Tuning a nanobody against an ATP synthase delta/epsilon subunit

The surface this nanobody covered was a stretch of mostly greasy beta strands, bordered by loops and scattered with charged side chains. It belongs to an Actinomycetaceae protein containing the N-terminal domain of the ATP synthase F1 delta/epsilon subunit. All structures and outcomes here came from computation, with a model judging each interface and nothing measured in the lab.

Target: MALQVSIVSRQAELFRGEATHVAIPTVTGSLGILPGRQPLLAAMQAGTVDLTLVGGGTRSIDVDEGFASVDEDEVTIVVDRQIGDQSE

Starting nanobody: EVQLVESGGGLVQPGGSLRLSCAASGRTEDLKFMGWFRQAPGQEREFVALIMLSGGVTDYSDSAKGRFTISRDNAKNTVYLQMNSLKPEDTGVYFCAAFRIVRAFSTYWGQGTQVTVSS

In silico complex, binder last:
């Protein structure tokens, strides 16, 4: 099972792909997202979006403020600014 | 492209209620979220409430939970903010926002509507 993830900024699409886990920096704390999660909409604060990718590996994207939505394993993350992009 | 028009602001006593409306027009088919933000004098604009236009999932700031309700009338392309149990600290300009996501995201803002809570 996998999450279908899109991360977009005002300028570009920052990531599109499949992940087994996504962690997002919500205003109430870090929130982990797994496949099968109930629908969610959350305001995000500055921090790091952490992805565990299908096929292994990780990716971390430092972001400013934004919003995240989850519905039927589709994760959409909207951010004002990307600070950095790191893959492992 | 997208135009947002707020209405419903005004002067109200503590404990009172107001209902804000935000009508969206133009190219509204690709909007993903709409929401409300507010700004008091000398403060930064702060998140109040957000609604996903498909499915109607919502999120609220801690200060809005339990008192404010965001909703959408799909037929009218309008979102509402029902504000109950208003407090003086809710005073500010309330802005409607809409978020379009294609390959990148765009934010559209209304001009704001003043809410004043005082005796």
């Amino acid at each position: 099972m996998a999450l279908q993830v899109s991360i977009v900024s005002r300028q570009a699409e920052l990531f599109r792909g499949e992940a087994t886990h996504v962690a997002i920096p919500t205003v109430t704390g870090s929130l982990g997202i797994l496949p099968g999660r109930q629908p969610l909409l959350a305001a995000m604060q500055a921090g790091t979006v952490d992805l565990t990718l299908v096929g292994g590996g990780t990716r971390s994207i430092d972001v400013d403020e934004g919003f995240a939505s989850v519905d039927e394993d589709e994760v959409t993350i909207v951010v004002d600014r990307q600070i950095g992009d790191q893959s492992e | 492209e997208v135009q947002l028009v707020e209405s419903g602001g005004g002067l109200v006593q503590p404990g009172g209620s107001l209902r804000l409306s935000c009508a969206a027009s133009g190219r509204t088919e690709d909007l993903k979220f709409m929401g409300w933000f507010r700004q008091a004098p000398g403060q930064e604009r702060e998140f109040v409430a957000l609604i996903m236009l498909s499915g109607g999932v919502t999120d609220y700031s801690d200060s809005a939970k339990g008192r404010f309700t965001i909703s959408r009338d799909n037929a009218k392309n309008t979102v509402y903010l029902q504000m109950n149990s208003l407090k003086p600290e809710d005073t500010g300009v309330y802005f409607c926002a809409a978020f379009r996501i294609v390959r990148a995201f765009s934010t559209y803002w209304g001009q704001g509507t003043q809410v004043t809570v005082s005796s």

Residues are numbered sequentially along each chain, with no antibody numbering scheme. At the start, the binder's CDR2 and nearby framework lay over target residues Leu40 to Ala43 and Phe67. CDR3 reached across Val8 to Glu13 and Val78 to Asp80, while CDR1 met Leu41, Ser69 and Thr76. Each design made one change to the running best, initially the starting nanobody, and was compared with it.

1. The first change was Phe105→Glu in CDR3. The phenylalanine lay against the target's Val8, Ser9, Arg10, Val78, Val79 and Asp80, and its backbone hydrogen-bonded to that of Ser9. Computed binding went down sharply, and the model could not place the binder with confidence. Although Arg10 might seem an inviting partner, glutamate probably suffered from bringing a negative charge among valines and close to Asp80.

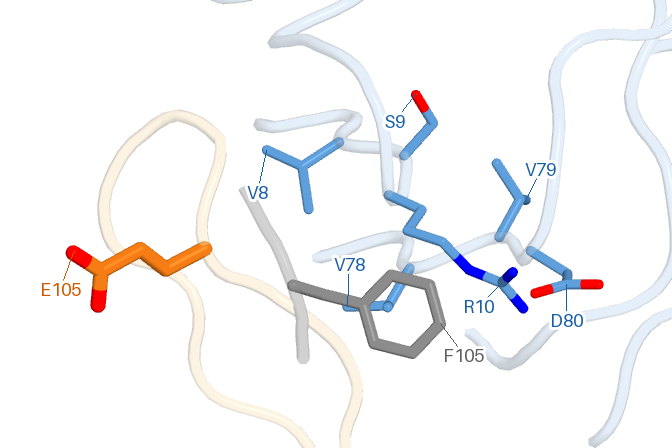
Phe105→Glu beside target Val8, Arg10, Val78 and Asp80, with the old side chain in gray, the new one in orange and the target's residues in blue. Only one of the repeated predictions is pictured each time, with dashes for its possible hydrogen bonds; a bond that most other predictions lack is treated as absent in the text.

2. Leu50→Gln altered a CDR2 residue that touched both Leu41 and Phe67 of the target. This design scored far below the running best and gave no reliable pose. Glutamine is close to leucine in size, but its amide needs hydrogen-bond partners, which those two nonpolar side chains cannot supply.

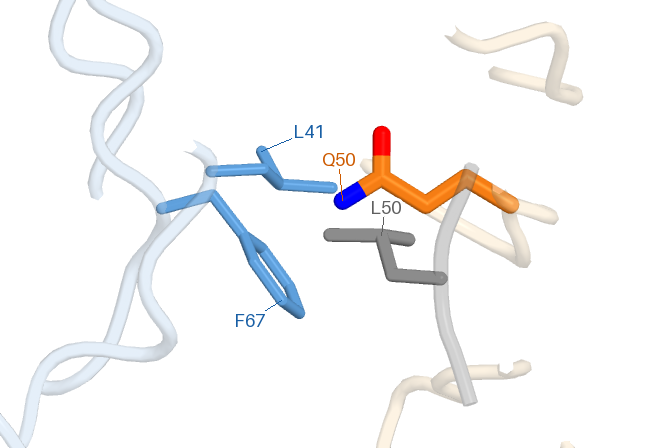
Leu50→Gln with target Leu41 and Phe67.

3. Next came Ile101→Lys, at a CDR3 position resting on the target's Val8 and Val78. Predicted affinity fell, and the binder's placement became uncertain. A compact, branched hydrocarbon suits a pair of valines, and a long, charged side chain likely made a poor substitute.

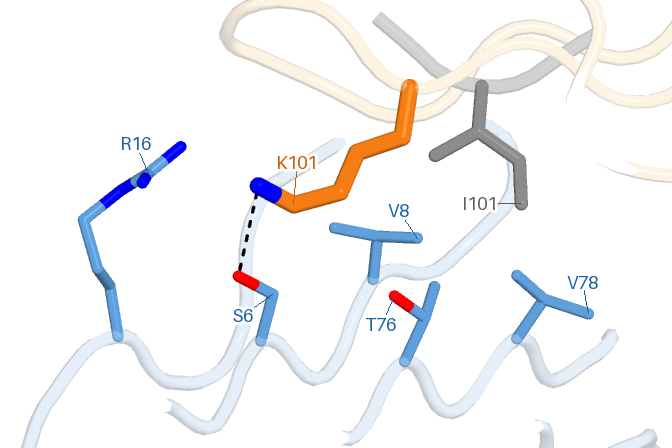
Ile101→Lys with nearby target residues, including Val8, Thr76 and Val78.

4. In CDR1, Lys32→Gly removed a side chain that leaned on the target's Thr76. The result was less likely to bind, by the model, which settled on no dependable arrangement. The lost contact may have mattered, or glycine may have loosened the loop next to the binder's Phe33, itself an interface residue.

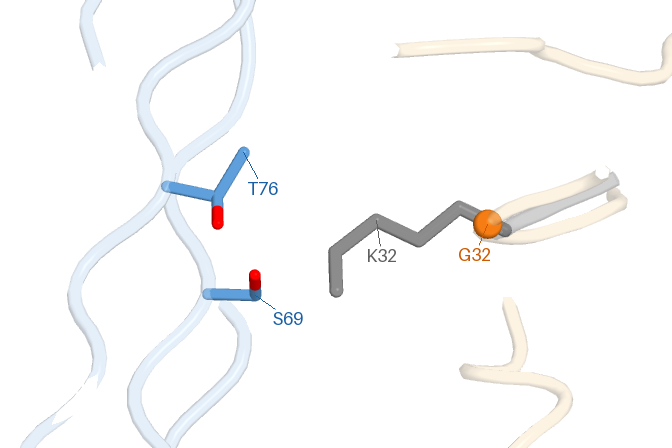
Lys32→Gly with target Ser69 and Thr76.

5. Phe105→His put a smaller, more polar ring where phenylalanine met the target's Val8, Val78 and their neighbours. It scored below the running best, with no trustworthy pose to inspect. Having an aromatic ring was apparently not enough, perhaps because histidine offers the valines less greasy surface.

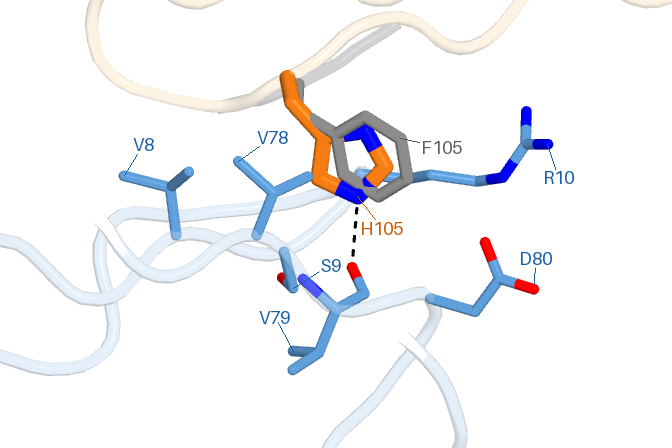
Phe105→His among target Val8 to Arg10 and Val78 to Asp80.

6. Phe105→Met exchanged the same ring, seated between the target's Val8 to Arg10 and Val78 to Asp80, for a flexible nonpolar chain. Computed binding held about level, and phenylalanine stayed. Methionine kept the backbone hydrogen bond to Ser9 and touched Arg10 and Val78. Elsewhere, binder Met52 and Phe99 lost contact with target Leu41 and Phe67 respectively, and binder Thr107 lost its hydrogen bond to Arg10. That the design held up anyway suggests a long hydrophobic side chain could stand in for the ring.

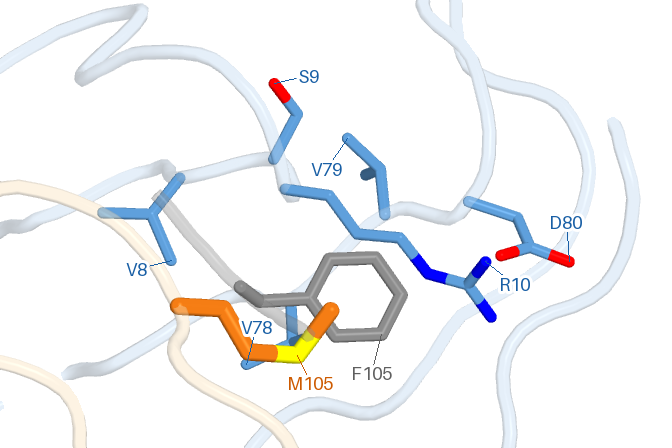
Phe105→Met near target Ser9, Arg10 and Val78.

7. Thr58→Ser trimmed a methyl group from a CDR2 residue that only grazed the target's Leu41. Predicted affinity rose, and this design became the running best. Serine brushed Leu41 just as lightly, so the contacts do not explain the gain.

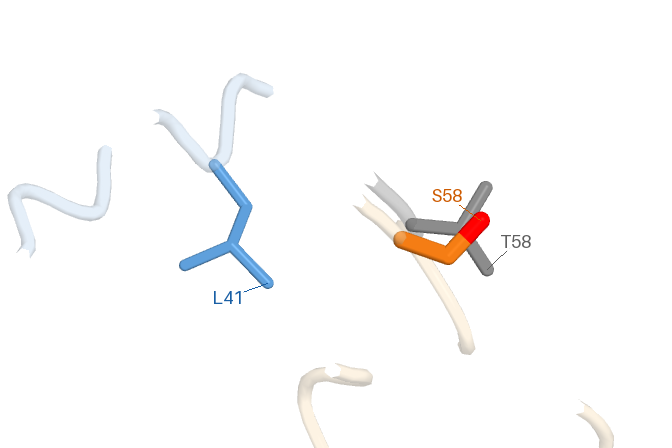
Thr58→Ser with target Leu41.

8. Leu50→Gln was then made with Ser58 in place, again replacing the leucine that bridged target Leu41 and Phe67. Computed binding dropped steeply, and no convincing complex emerged. Getting the same result in both backgrounds strengthened the inference that this spot needs a nonpolar side chain.

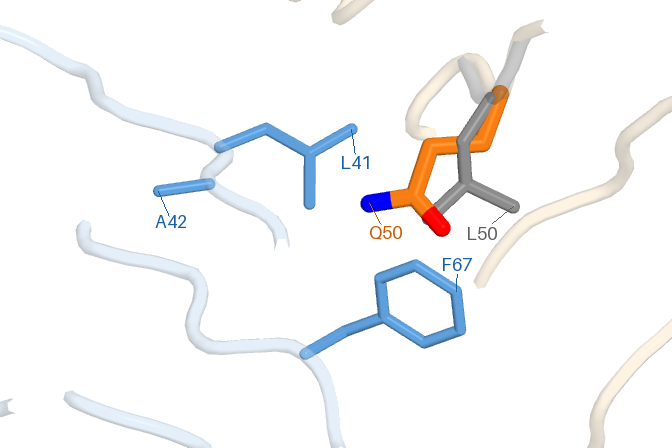
Leu50→Gln laid onto the earlier design's pose, with target Leu41, Ala42 and Phe67.

9. Ile101→Phe enlarged a residue that, in the running best, touched the target's Val8, Thr76 and Val78. The design was much less likely to bind, by the model, and its pose was unresolved. Phenylalanine is hydrophobic, so the likely trouble was its bulk or flat shape. Together with the lysine result, this pointed to a site that prefers something both compact and nonpolar.

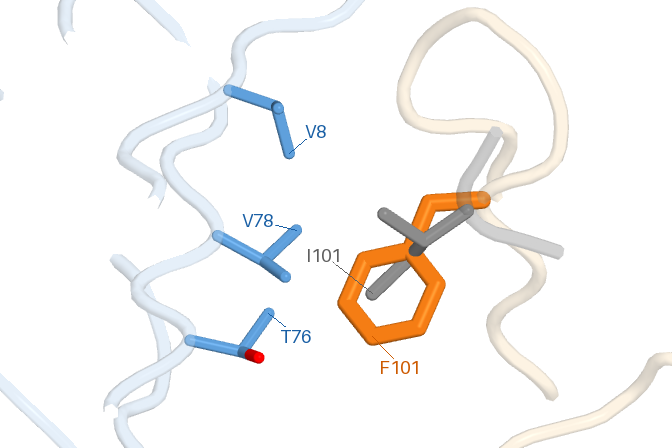
Ile101→Phe with target Val8, Thr76 and Val78.

10. Ala104→Gly took away the CDR3 methyl group that sat against the target's Gln11 and Ala12. Predicted affinity fell. Glycine made only glancing contact with Val8, Ser9, Arg10 and Ala12, and the hydrogen bond from binder Thr107 to target Arg10 disappeared. The methyl probably helped seat CDR3 on this target loop, and glycine's extra flexibility may have added to the cost.

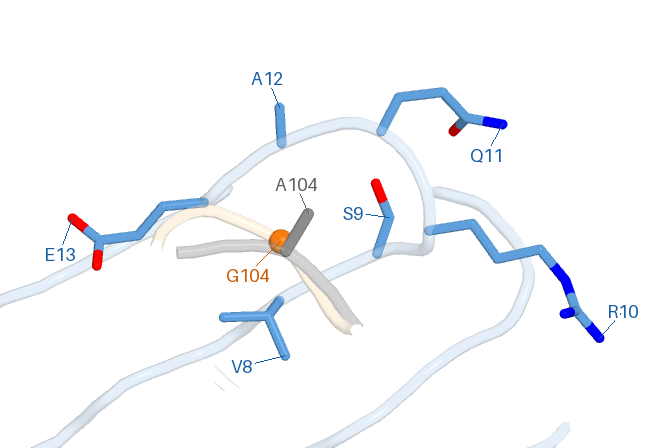
Ala104→Gly beside the target stretch from Val8 to Glu13.

11. Phe105→Tyr added a hydroxyl to the ring that reached from target Val8 across to Val79 and Asp80. It scored about even with the running best and was not carried forward. Tyrosine preserved most of the packing and the backbone bond to Ser9, and added hydrogen bonds to Asp80 and the backbone of Val79. These brought no clear predicted benefit, possibly because they only repaid the cost of taking the polar groups out of water.

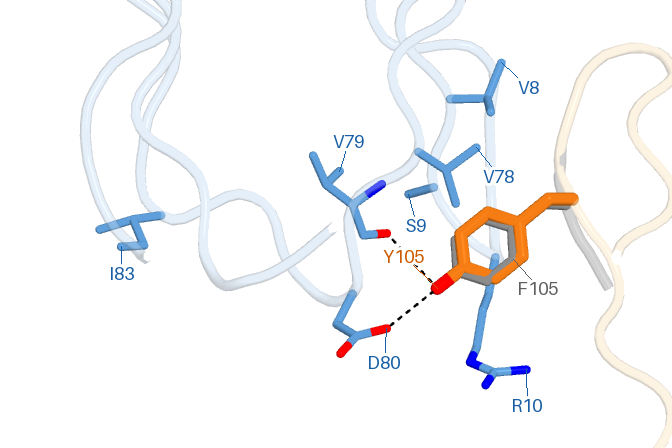
Phe105→Tyr with target residues including Ser9, Val78, Val79 and Asp80.

12. With Phe105→Asp, a short acid replaced the ring that covered the target's Val8 and Val78. Computed binding went down a long way, and the model lost confidence in where the binder sat. As with glutamate, the likely causes were lost hydrophobic contact and a negative charge near the target's Asp80.

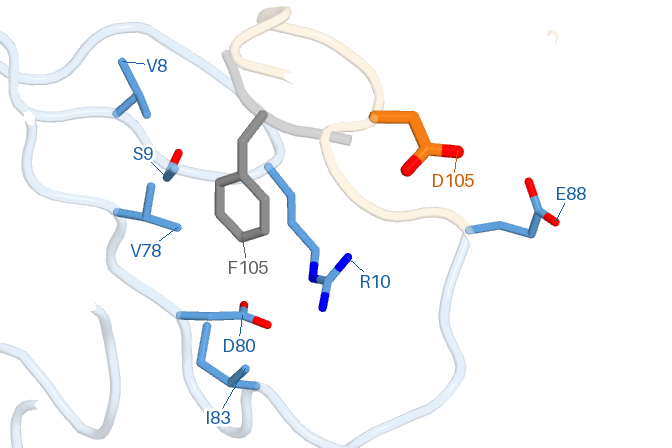
Phe105→Asp laid onto the earlier design's pose, with target residues including Val8, Arg10, Val78 and Asp80.

13. Met52→Arg changed a CDR2 residue that by now only skimmed the target's Leu40, Leu41, Ser69 and Val70. The design scored above the running best and took its place, keeping Ser58. Arginine formed a salt bridge with target Asp71, plausibly turning a loosely used position into a specific attachment. The interface shifted too: binder Phe33 gained contact with target Phe67, while binder Lys32, Phe47 and Ile101 lost their contacts with Thr76, Phe67 and Val78, respectively.

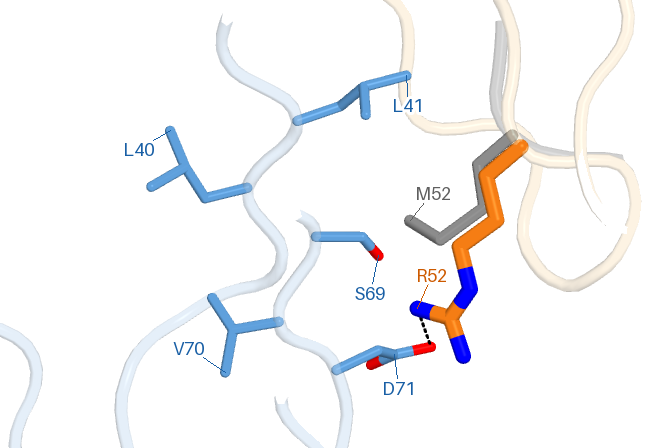
Met52→Arg with target Leu40, Leu41, Ser69, Val70 and Asp71.

14. Phe105→Val placed a small, branched hydrocarbon where the ring spanned the target's Val8 to Arg10 and Val78 to Asp80. Predicted affinity declined. Valine retained the backbone bond to Ser9 and touched Ser9, Arg10 and Val78, but no longer reached Val8, Val79 or Asp80. Binder Asp59 gained contact with target Ala42, and Thr107 lost its bond to Arg10. Methionine had given up much the same contacts without a clear penalty, so valine's shortness or its branching near the backbone may have been the difference.

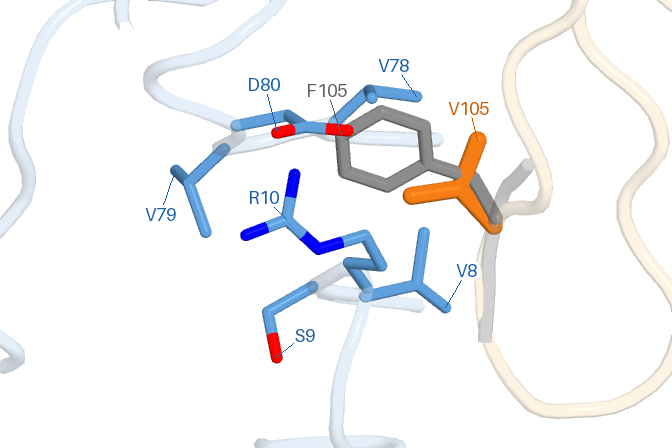
Phe105→Val near target Val8, Ser9, Arg10 and Val78.

15. Val57→Met lengthened a CDR2 side chain nestled against the target's Pro39, Leu40 and Leu41. By the model, this design was far less likely to bind. Methionine still touched Pro39 and Leu40 but lost Leu41. Binder Ala104 also came away from target Arg10, while Asp59 picked up Ala42. Short, branched valine seems to have fitted this patch in a way the longer chain could not, though these modest shifts hardly explain so large a drop.

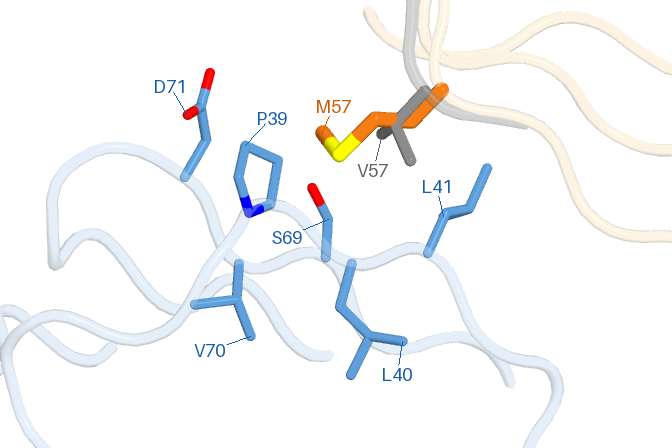
Val57→Met with target residues including Pro39, Leu40 and Leu41.

16. Phe99→Tyr added a hydroxyl to the CDR3 ring lying against the target's Phe67. Computed binding went up, making this the running best. Tyrosine kept the contact with Phe67 and showed no new hydrogen bond to the target, so the source of the gain remained unclear.

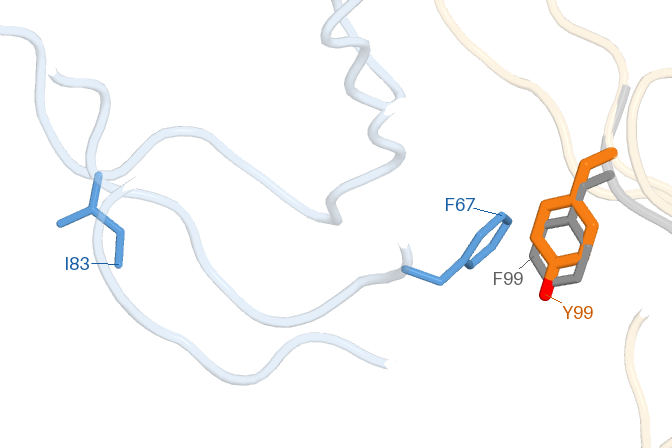
Phe99→Tyr with target Phe67 and Ile83.

The best design overall carried Thr58→Ser, Met52→Arg and Phe99→Tyr. Its predicted binding was far above that of the starting nanobody, and its interface was modelled with confidence. In that structure, binder Arg52 formed salt bridges with both Asp71 and Glu74 of the target, and binder Arg103 formed one with Glu13.

Final nanobody: EVQLVESGGGLVQPGGSLRLSCAASGRTEDLKFMGWFRQAPGQEREFVALIRLSGGVSDYSDSAKGRFTISRDNAKNTVYLQMNSLKPEDTGVYFCAAYRIVRAFSTYWGQGTQVTVSS

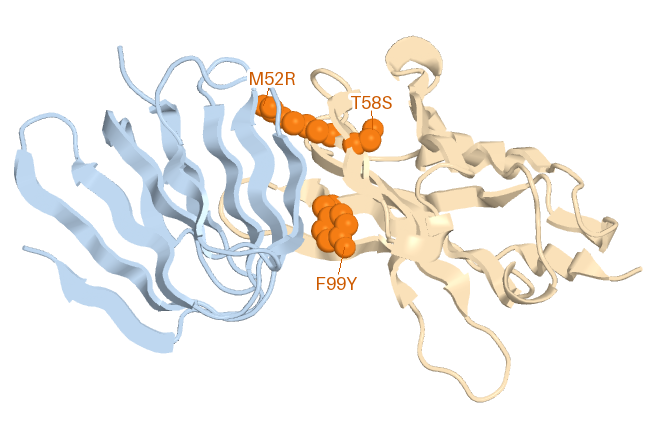
The whole final complex, with the target in pale blue, the binder in pale orange and the side chains that differ from the start as orange spheres.

For this target, the predictions favored a closely fitted hydrophobic core with charge pairing around it. The target's Leu41 and Phe67 were covered by binder Phe33, Leu50, Val57 and Tyr99. The model preferred nonpolar leucine to glutamine at 50, short valine to methionine at 57, and tyrosine to phenylalanine at 99. Phe33 was never varied, so its role rests on contacts alone.

On the target's Val8 and Val78 side, the predictions favored compact isoleucine at binder position 101, alanine at 104, and a large, mostly nonpolar residue at 105 with its backbone bonded to Ser9. Phenylalanine, tyrosine and methionine served about equally there. At the edges, they favored arginine at 52, facing the target's Asp71 and Glu74, and serine at 58 for reasons the contacts did not reveal.

The changes to avoid, by the model, were acids at 105, glutamine at 50, and extra bulk or length at 101 and 57, all of which caused large predicted losses. Histidine or valine at 105, lysine at 101, and glycine at 32 or 104 also lowered computed binding, though less severely.